Scientist: The target is a YjdM C-terminal domain-containing protein: MSEEYVYDEATGEWVPAGEVSAATPASDGMEVRDSVGNLLADGDAVTLIKDLKVKGTSQTLKRGTAIKSIRLTGDPQEIDCRFDGIKGLVLRAEFVKKR

The starting design is a 67-residue minibinder: SLEIRILRRILRILEALKRIVRRAYRSGLISRRIKRILMNILNKQIAYVKRQIRVLQGEPVYYAEPQ

This is the structural model for those sequences.
């Protein structure tokens, strides 16, 4: 057993030199959940559970609108997506449901 | 740009703070509840800084919220 320890930037912990991992901390506050508690991930499809006004435009996204693919922003309560020519559309995860 | 370089440095600092919080939890210095609160705050700040970098790079960001 090696007595040398190295800092694992992925976990933020000192680990034995032979055990450095690229593993992502599973419960690190990076979980993004939809309105009913489903875990969301990059590329998931979702639908809106209520009407949402796009700030700075006259557009409103209707309840039931389908979003084909989302991106996570790093904020545990937020998603990023594209819809109807609007790029960089940001909305709260609690307003969608994973398809 | 200088502003973007500064913001990227701030991101690295915030990520390092997350690692410190994880270590404090594993060492028994903070509870699981306190760890969750601190990580939530840090994750929100990281997302905010990333958004500011996107704005400085000319990428549009639009928010959709209930009326």
């Amino acid at each position: 057993m090696s007595e040398e320890y190295v800092y694992d930037e992925a976990t933020g912990e000192w680990v034995p030199a032979g055990e450095v991992s690229a593993a992502t901390p599973a419960s690190d506050g990076m979980e993004v959940r939809d309105s009913v508690g489903n875990l969301l991930a990059d590329g998931d499809a979702v639908t809106l559970i209520k009407d949402l006004k796009v700030k700075g435009t006259s557009q409103t996204l209707k309840r039931g609108t389908a979003i084909k693919s989302i991106r996570l922003t790093g904020d545990p309560q937020e998603i990023d997506c594209r819809f109807d020519g609007i790029k960089g559309l940001v909305l709260r995860a609690e307003f969608v449901k994973k398809r | 740009s200088l502003e973007i370089r500064i913001l990227r440095r701030i991101l690295r600092i915030l990520e390092a703070l997350k690692r410190i919080v994880r270590r404090a939890y594993r060492s028994g210095l903070i509870s699981r509840r306190i760890k969750r609160i601190l990580m939530n705050i840090l994750n929100k700040q990281i997302a905010y800084v990333k958004r500011q970098i996107r704005v400085l790079q000319g990428e549009p960001v639009y928010y959709a919220e209930p009326q």

Where do they meet?

Colleague: The binder's helices bring basic side chains to target E13, D28, D75, E78 and D80, while its C-terminal strand makes backbone hydrogen bonds with target K53, K55, G88 and V90. All structures and outcomes here are computed predictions, not measurements.

Scientist: The first round is K44R+Y62Q. Binder K44 salt-bridges target D75 and hydrogen-bonds to Q77; binder Y62 lies against target V54, T57 and I86. Is the variant predicted to outperform the start at binding?

Colleague: No, it underperforms, and cannot be reliably placed on the target. This round cannot separate the two mutations. The start remains our template, the best design so far.

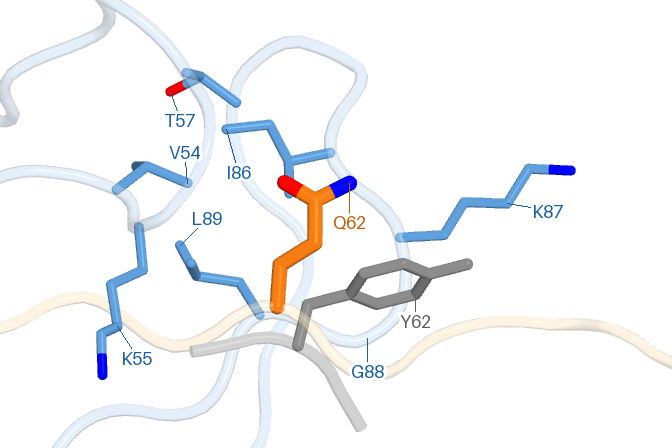
Y62Q near target V54, T57 and I86, with the old side chain gray, the new one orange and target residues blue. Each close-up shows one of several predicted models, with close polar atoms joined by dashes; the text goes by what most predictions agree on, which may be fewer bonds.

Scientist: On helix 2, N40 grazes target P76 and N43 rests on target M30. Assess whether N40L+N43Y damages binding.

Colleague: It doesn't; predicted binding improves greatly, and this becomes the template. L40 settles against target P76, Y43 covers target D28 and M30, and binder P60 gains target K87. Added hydrophobic packing probably helps, though neither mutation alone can take the credit.

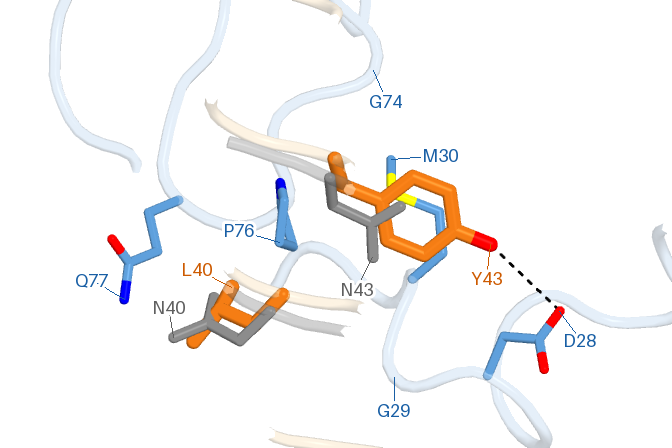
N40L+N43Y with target D28, M30 and P76.

Scientist: Binder K44 still engages target D75 and Q77, close to the target's like-charged R92. Tighter or looser binding after K44R?

Colleague: Neither, really, in the prediction, so K44 stays. Arginine touches target D75 without the salt bridge or hydrogen bond; new contacts elsewhere along helix 2 may compensate.

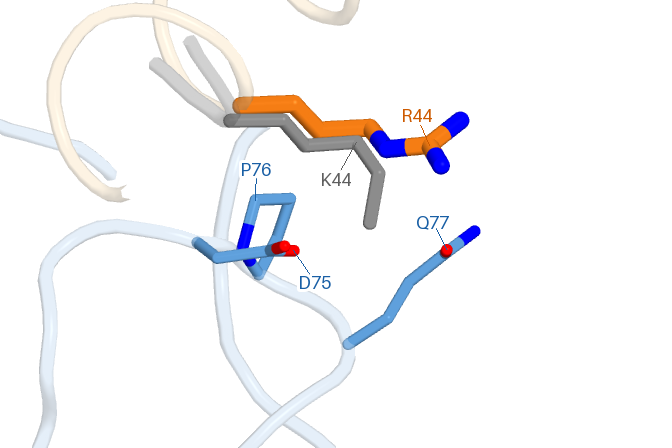
K44R with target D75, P76 and Q77.

Scientist: Binder Y43 covers target D28 and M30, and loop residue P60 meets target K87. Is the effect of Y43N+P60N on affinity positive, negative, or null?

Colleague: Strongly negative, as modelled. N43 keeps only target M30, N60 just brushes target K87 and G88, and the binder shifts. Losing both rings plausibly loosens the packing.

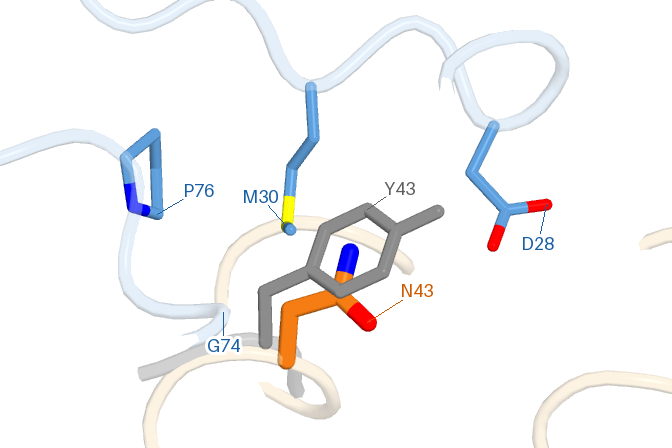
Y43N with target D28 and M30.

Scientist: On the binder's strand, Y62 contacts target V54, T57 and I86. What verdict would you give Y62Q alone?

Colleague: Unfavourable; predicted binding goes down. Glutamine keeps target V54 and I86 and the backbone bonds to G88 and V90, but loses T57. The broad aromatic ring probably fills this surface better.

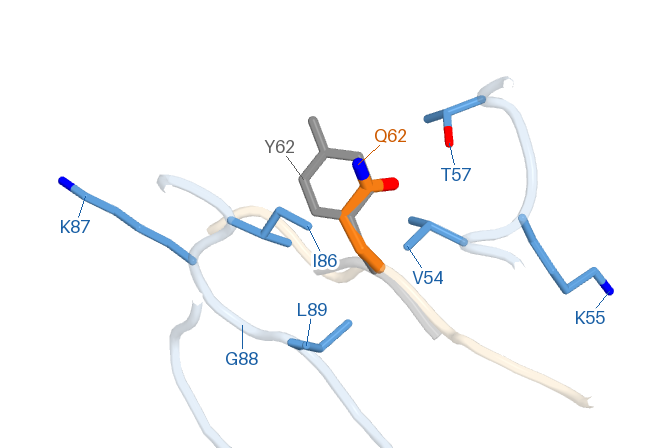
Y62Q with target V54, T57 and I86.

Scientist: Further along, binder A64 sits against target L52, V54 and L91, its backbone bonded to V90. Is the A64E variant going to bind worse?

Colleague: Yes, far worse by prediction, with no dependable bound arrangement. A larger, charged side chain likely fits poorly among those hydrophobic residues.

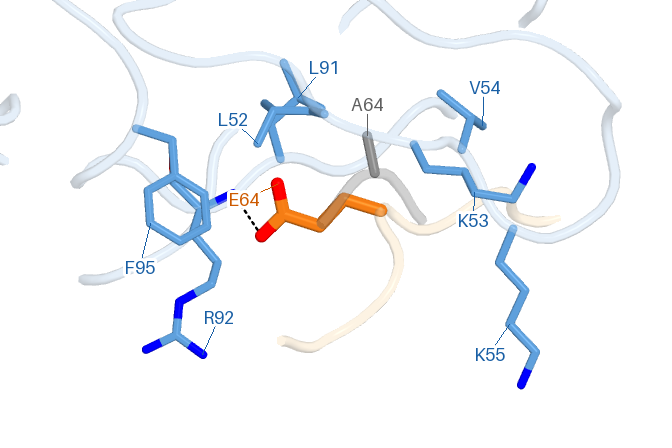
A64E with target L52, V54 and L91.

Scientist: R22 on helix 1 salt-bridges target E9 and D28; A47 on helix 2 touches target G74 and D75. Does R22N+A47R outperform the template?

Colleague: No, it is predicted to underperform by a wide margin. N22 loses both bridges and only skims target Y7. R47 gains a bridge to target E78, but the binder shifts, K44 loses its polar bonds and L40 leaves target P76. The new bridge apparently cannot repay those losses, whichever mutation causes the shift.

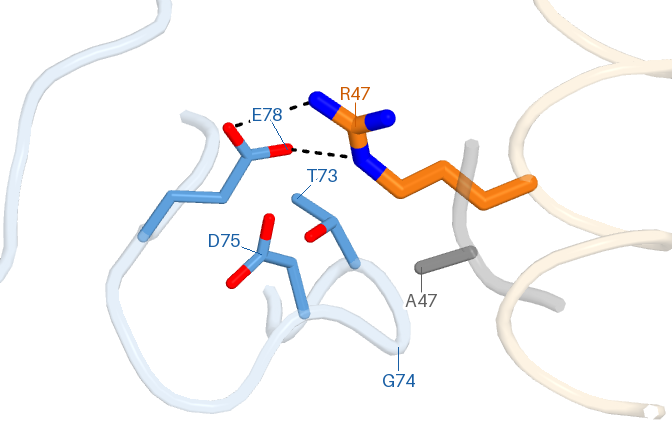
A47R with target T73, D75 and E78.

Scientist: Binder L40 leans on target P76. Assess whether L40R damages binding.

Colleague: It does; computed binding suffers. Arginine keeps target P76 and adds hydrogen bonds to the G29 and E31 backbones plus a salt bridge to E31, while binder P60 loses target K87. These contacts don't readily explain the decline.

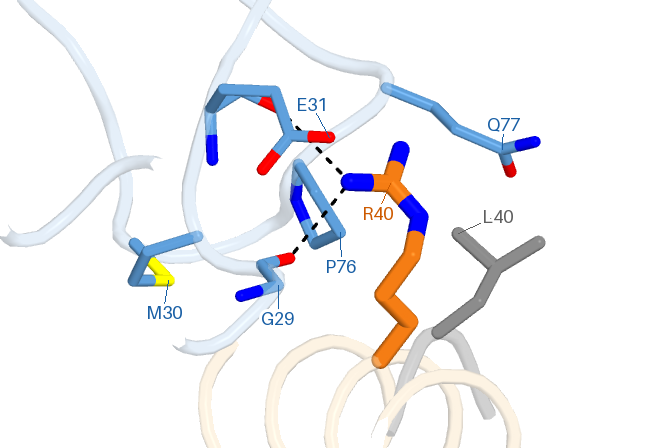
L40R with target G29, E31 and P76.

Scientist: R51 on helix 2 pairs with target E78, and binder A64 nestles against target L52, V54 and L91. Tighter or looser after R51K+A64R?

Colleague: Much looser, the prediction says, and the binder's placement is uncertain. Lysine preserves the charge at 51, so given A64E, I suspect crowding at 64, though R51K may contribute.

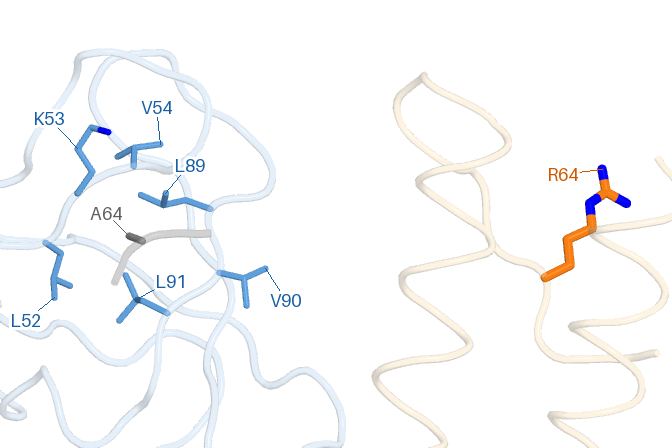
A64R, laid onto the earlier design's pose, with target L52, V54 and L91.

Scientist: Back to binder Y43, over target D28 and M30. Is the effect of Y43N alone positive, negative, or null?

Colleague: Negative for predicted affinity. Asparagine makes only glancing contact with target D28, M30, G74 and D75. Tyrosine therefore contributes in its own right, probably through the reach of its ring.

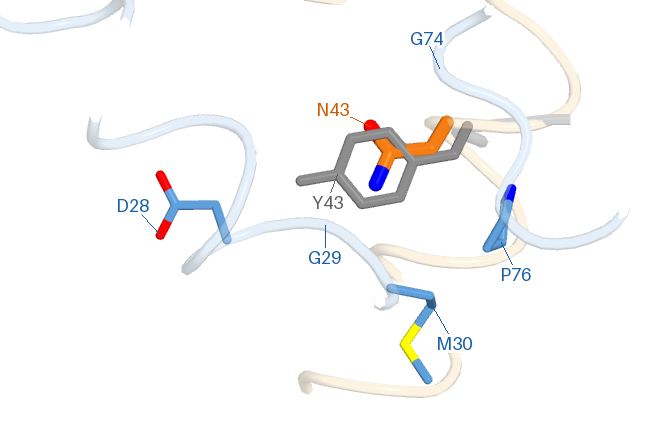
Y43N with target D28, M30 and G74.

Scientist: Binder R22 bridges to target E9 and D28, and binder P60 rests on target K87. What is your verdict on R22M+P60I?

Colleague: Neutral; modelled binding is flat, and the template stays. M22 has no lasting contact, I60 grazes target K87 and G88, the binder shifts, and its A64 loses target V54. R22's bridges seem dispensable, at least in this combination.

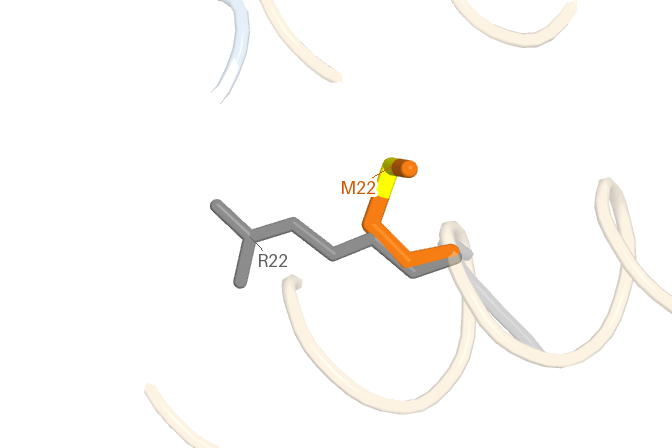
R22M, with the old binder laid onto the new pose and no target residue close enough to draw.

Scientist: Binder K44 bonds with target D75 and Q77, while loop residue V61 skims target G88 and V90. Is K44N+V61E going to bind worse?

Colleague: Yes, far worse is the expectation, and no trustworthy complex emerges. Both mutations make the binder more negative, which may suit this acidic target poorly, but their effects aren't separated.

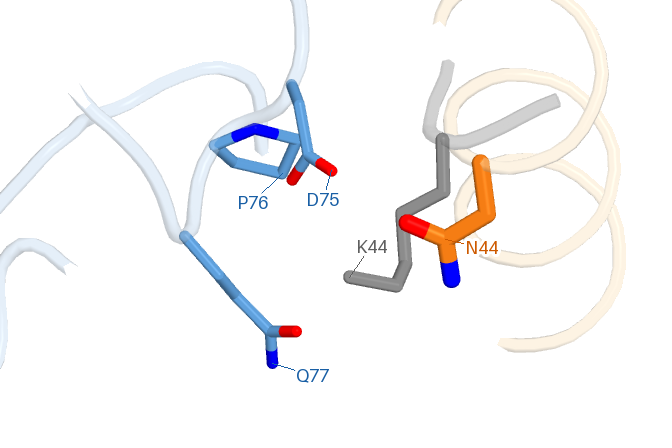
K44N, laid onto the earlier design's pose, with target D75, P76 and Q77.

Scientist: R36 on helix 2 has no consistent target contact. Does R36Y outperform the template at binding?

Colleague: Yes, it is predicted to, and it becomes the template. Y36 lies against target M30, binder L40 now reaches M30 too, and binder Y43 gains target P25. The ring seems to extend the hydrophobic stripe of 40 and 43 by a helical turn.

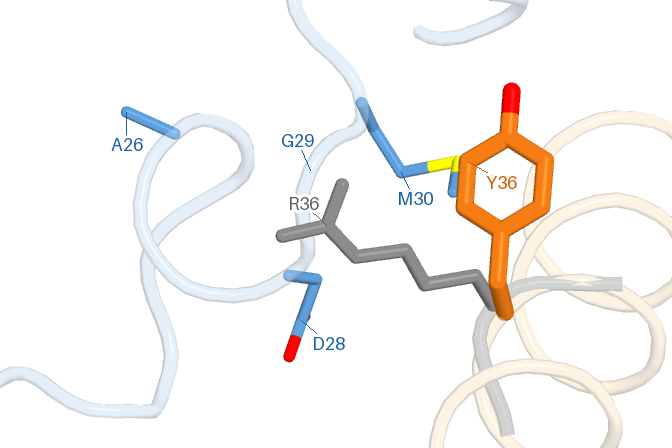
R36Y with target D28, G29 and M30.

Scientist: Binder L40 now touches both target M30 and P76. Assess whether L40I damages binding.

Colleague: It does; predicted binding suffers badly. Isoleucine loses target M30 and scarcely reaches P76, and binder Y43 loses target P25. Both side chains are hydrophobic, so shape probably matters: isoleucine branches nearer the backbone.

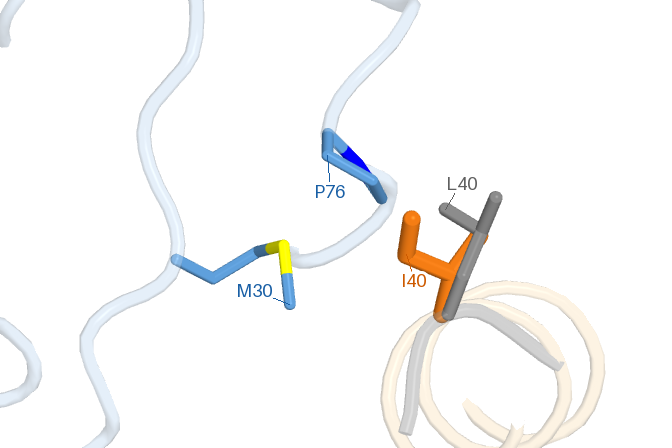
L40I with target M30 and P76.

Scientist: L40N replaces that leucine against target M30 and P76 with the original asparagine. Tighter or looser?

Colleague: Much looser, as computed. N40 only brushes target P76, and binder Y36, M39 and Y43 lose target M30, D28 and P25, respectively. Leucine appears to support its neighbours' packing as well as its own.

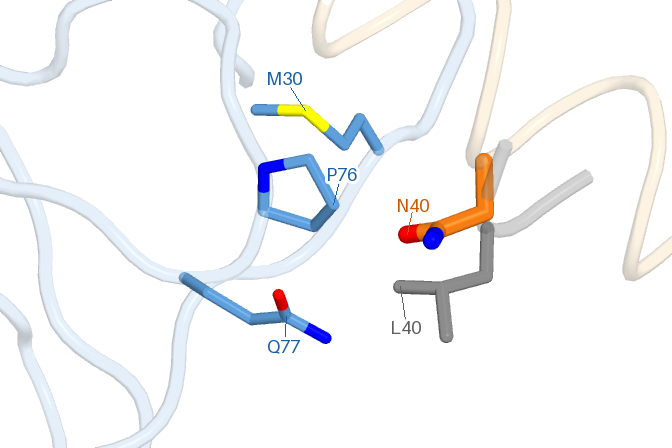
L40N with target M30, P76 and Q77.

Scientist: And L40K, at the same contact with target M30 and P76: positive, negative, or null?

Colleague: Strongly negative for expected affinity. Lysine lies along target P76 and Q77 but misses M30, and binder Y36 and Y43 lose target M30 and P25, respectively. A flexible, charged chain seems a poor centre for this hydrophobic cluster.

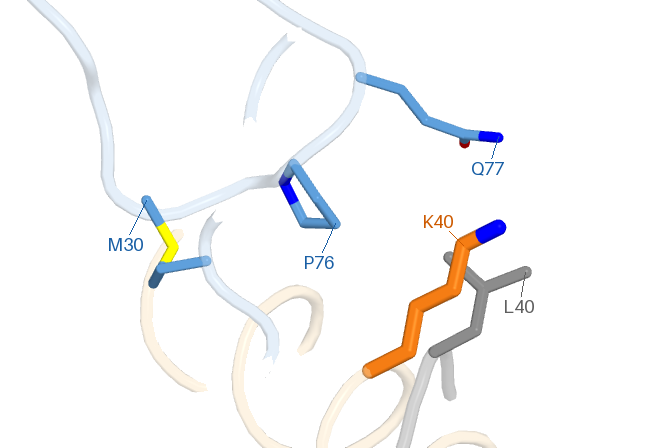
L40K with target M30, P76 and Q77.

Scientist: Binder Y43 contacts target P25, D28 and M30, with a hydrogen bond to D28. What verdict would you give Y43Q?

Colleague: Unfavourable; predicted binding falls sharply. Glutamine retains only target M30. Like asparagine, it can form hydrogen bonds but presumably lacks the breadth to cover this patch.

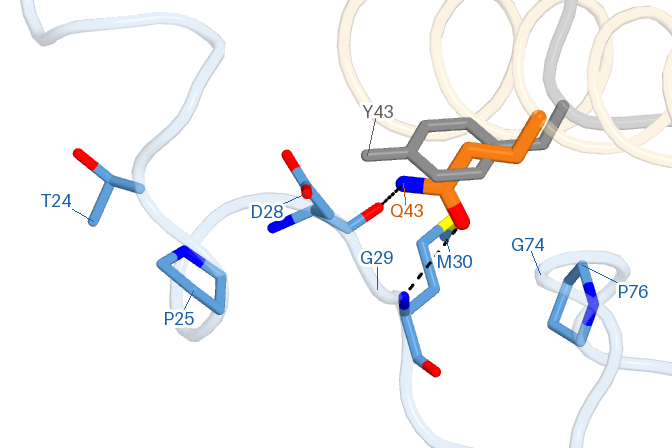
Y43Q with target P25, D28 and M30.

Scientist: Which design comes out best overall?

Colleague: The one carrying R36Y+L40 and Y43 from the earlier pair, or R36Y+N40L+N43Y in full. It has a confidently modelled interface and is predicted to bind far better than the start: SLEIRILRRILRILEALKRIVRRAYRSGLISRRIKYILMLILYKQIAYVKRQIRVLQGEPVYYAEPQ

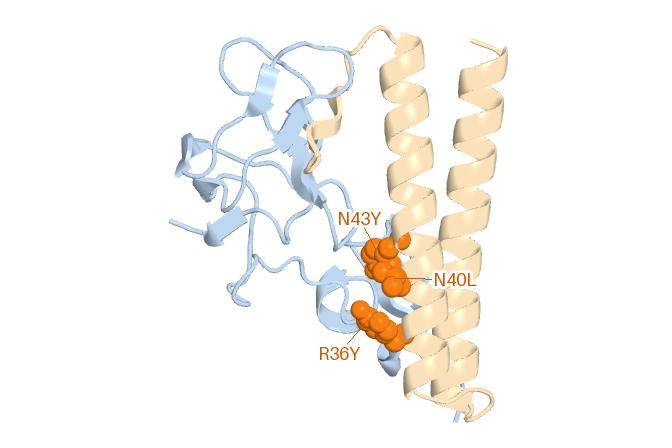
The whole final complex, with the target pale blue, the binder pale orange and side chains that differ from the start as orange spheres.

Scientist: So what does this target want from a binder?

Colleague: The predictions favour a hydrophobic and aromatic stripe on helix 2, with Y36, L40 and Y43 together covering target P25, D28, M30 and P76. Leucine at 40 beats isoleucine, asparagine, lysine and arginine, and tyrosine at 43 beats both amides.

They also favour a strand paired with the target's backbone, carrying an aromatic ring at 62 and a small side chain at 64, where both variants with large, charged residues fare badly.

Binder K44, R51 and R54 face target D75, E78 and D80. Arginine is tolerated at 44, but the predictions argue against making the binder more negative around 44 and 61. Extra salt bridges are no guarantee either: the variants gaining them at 40 or 47 lose predicted affinity, so the modelled preference is to preserve close, well-shaped packing.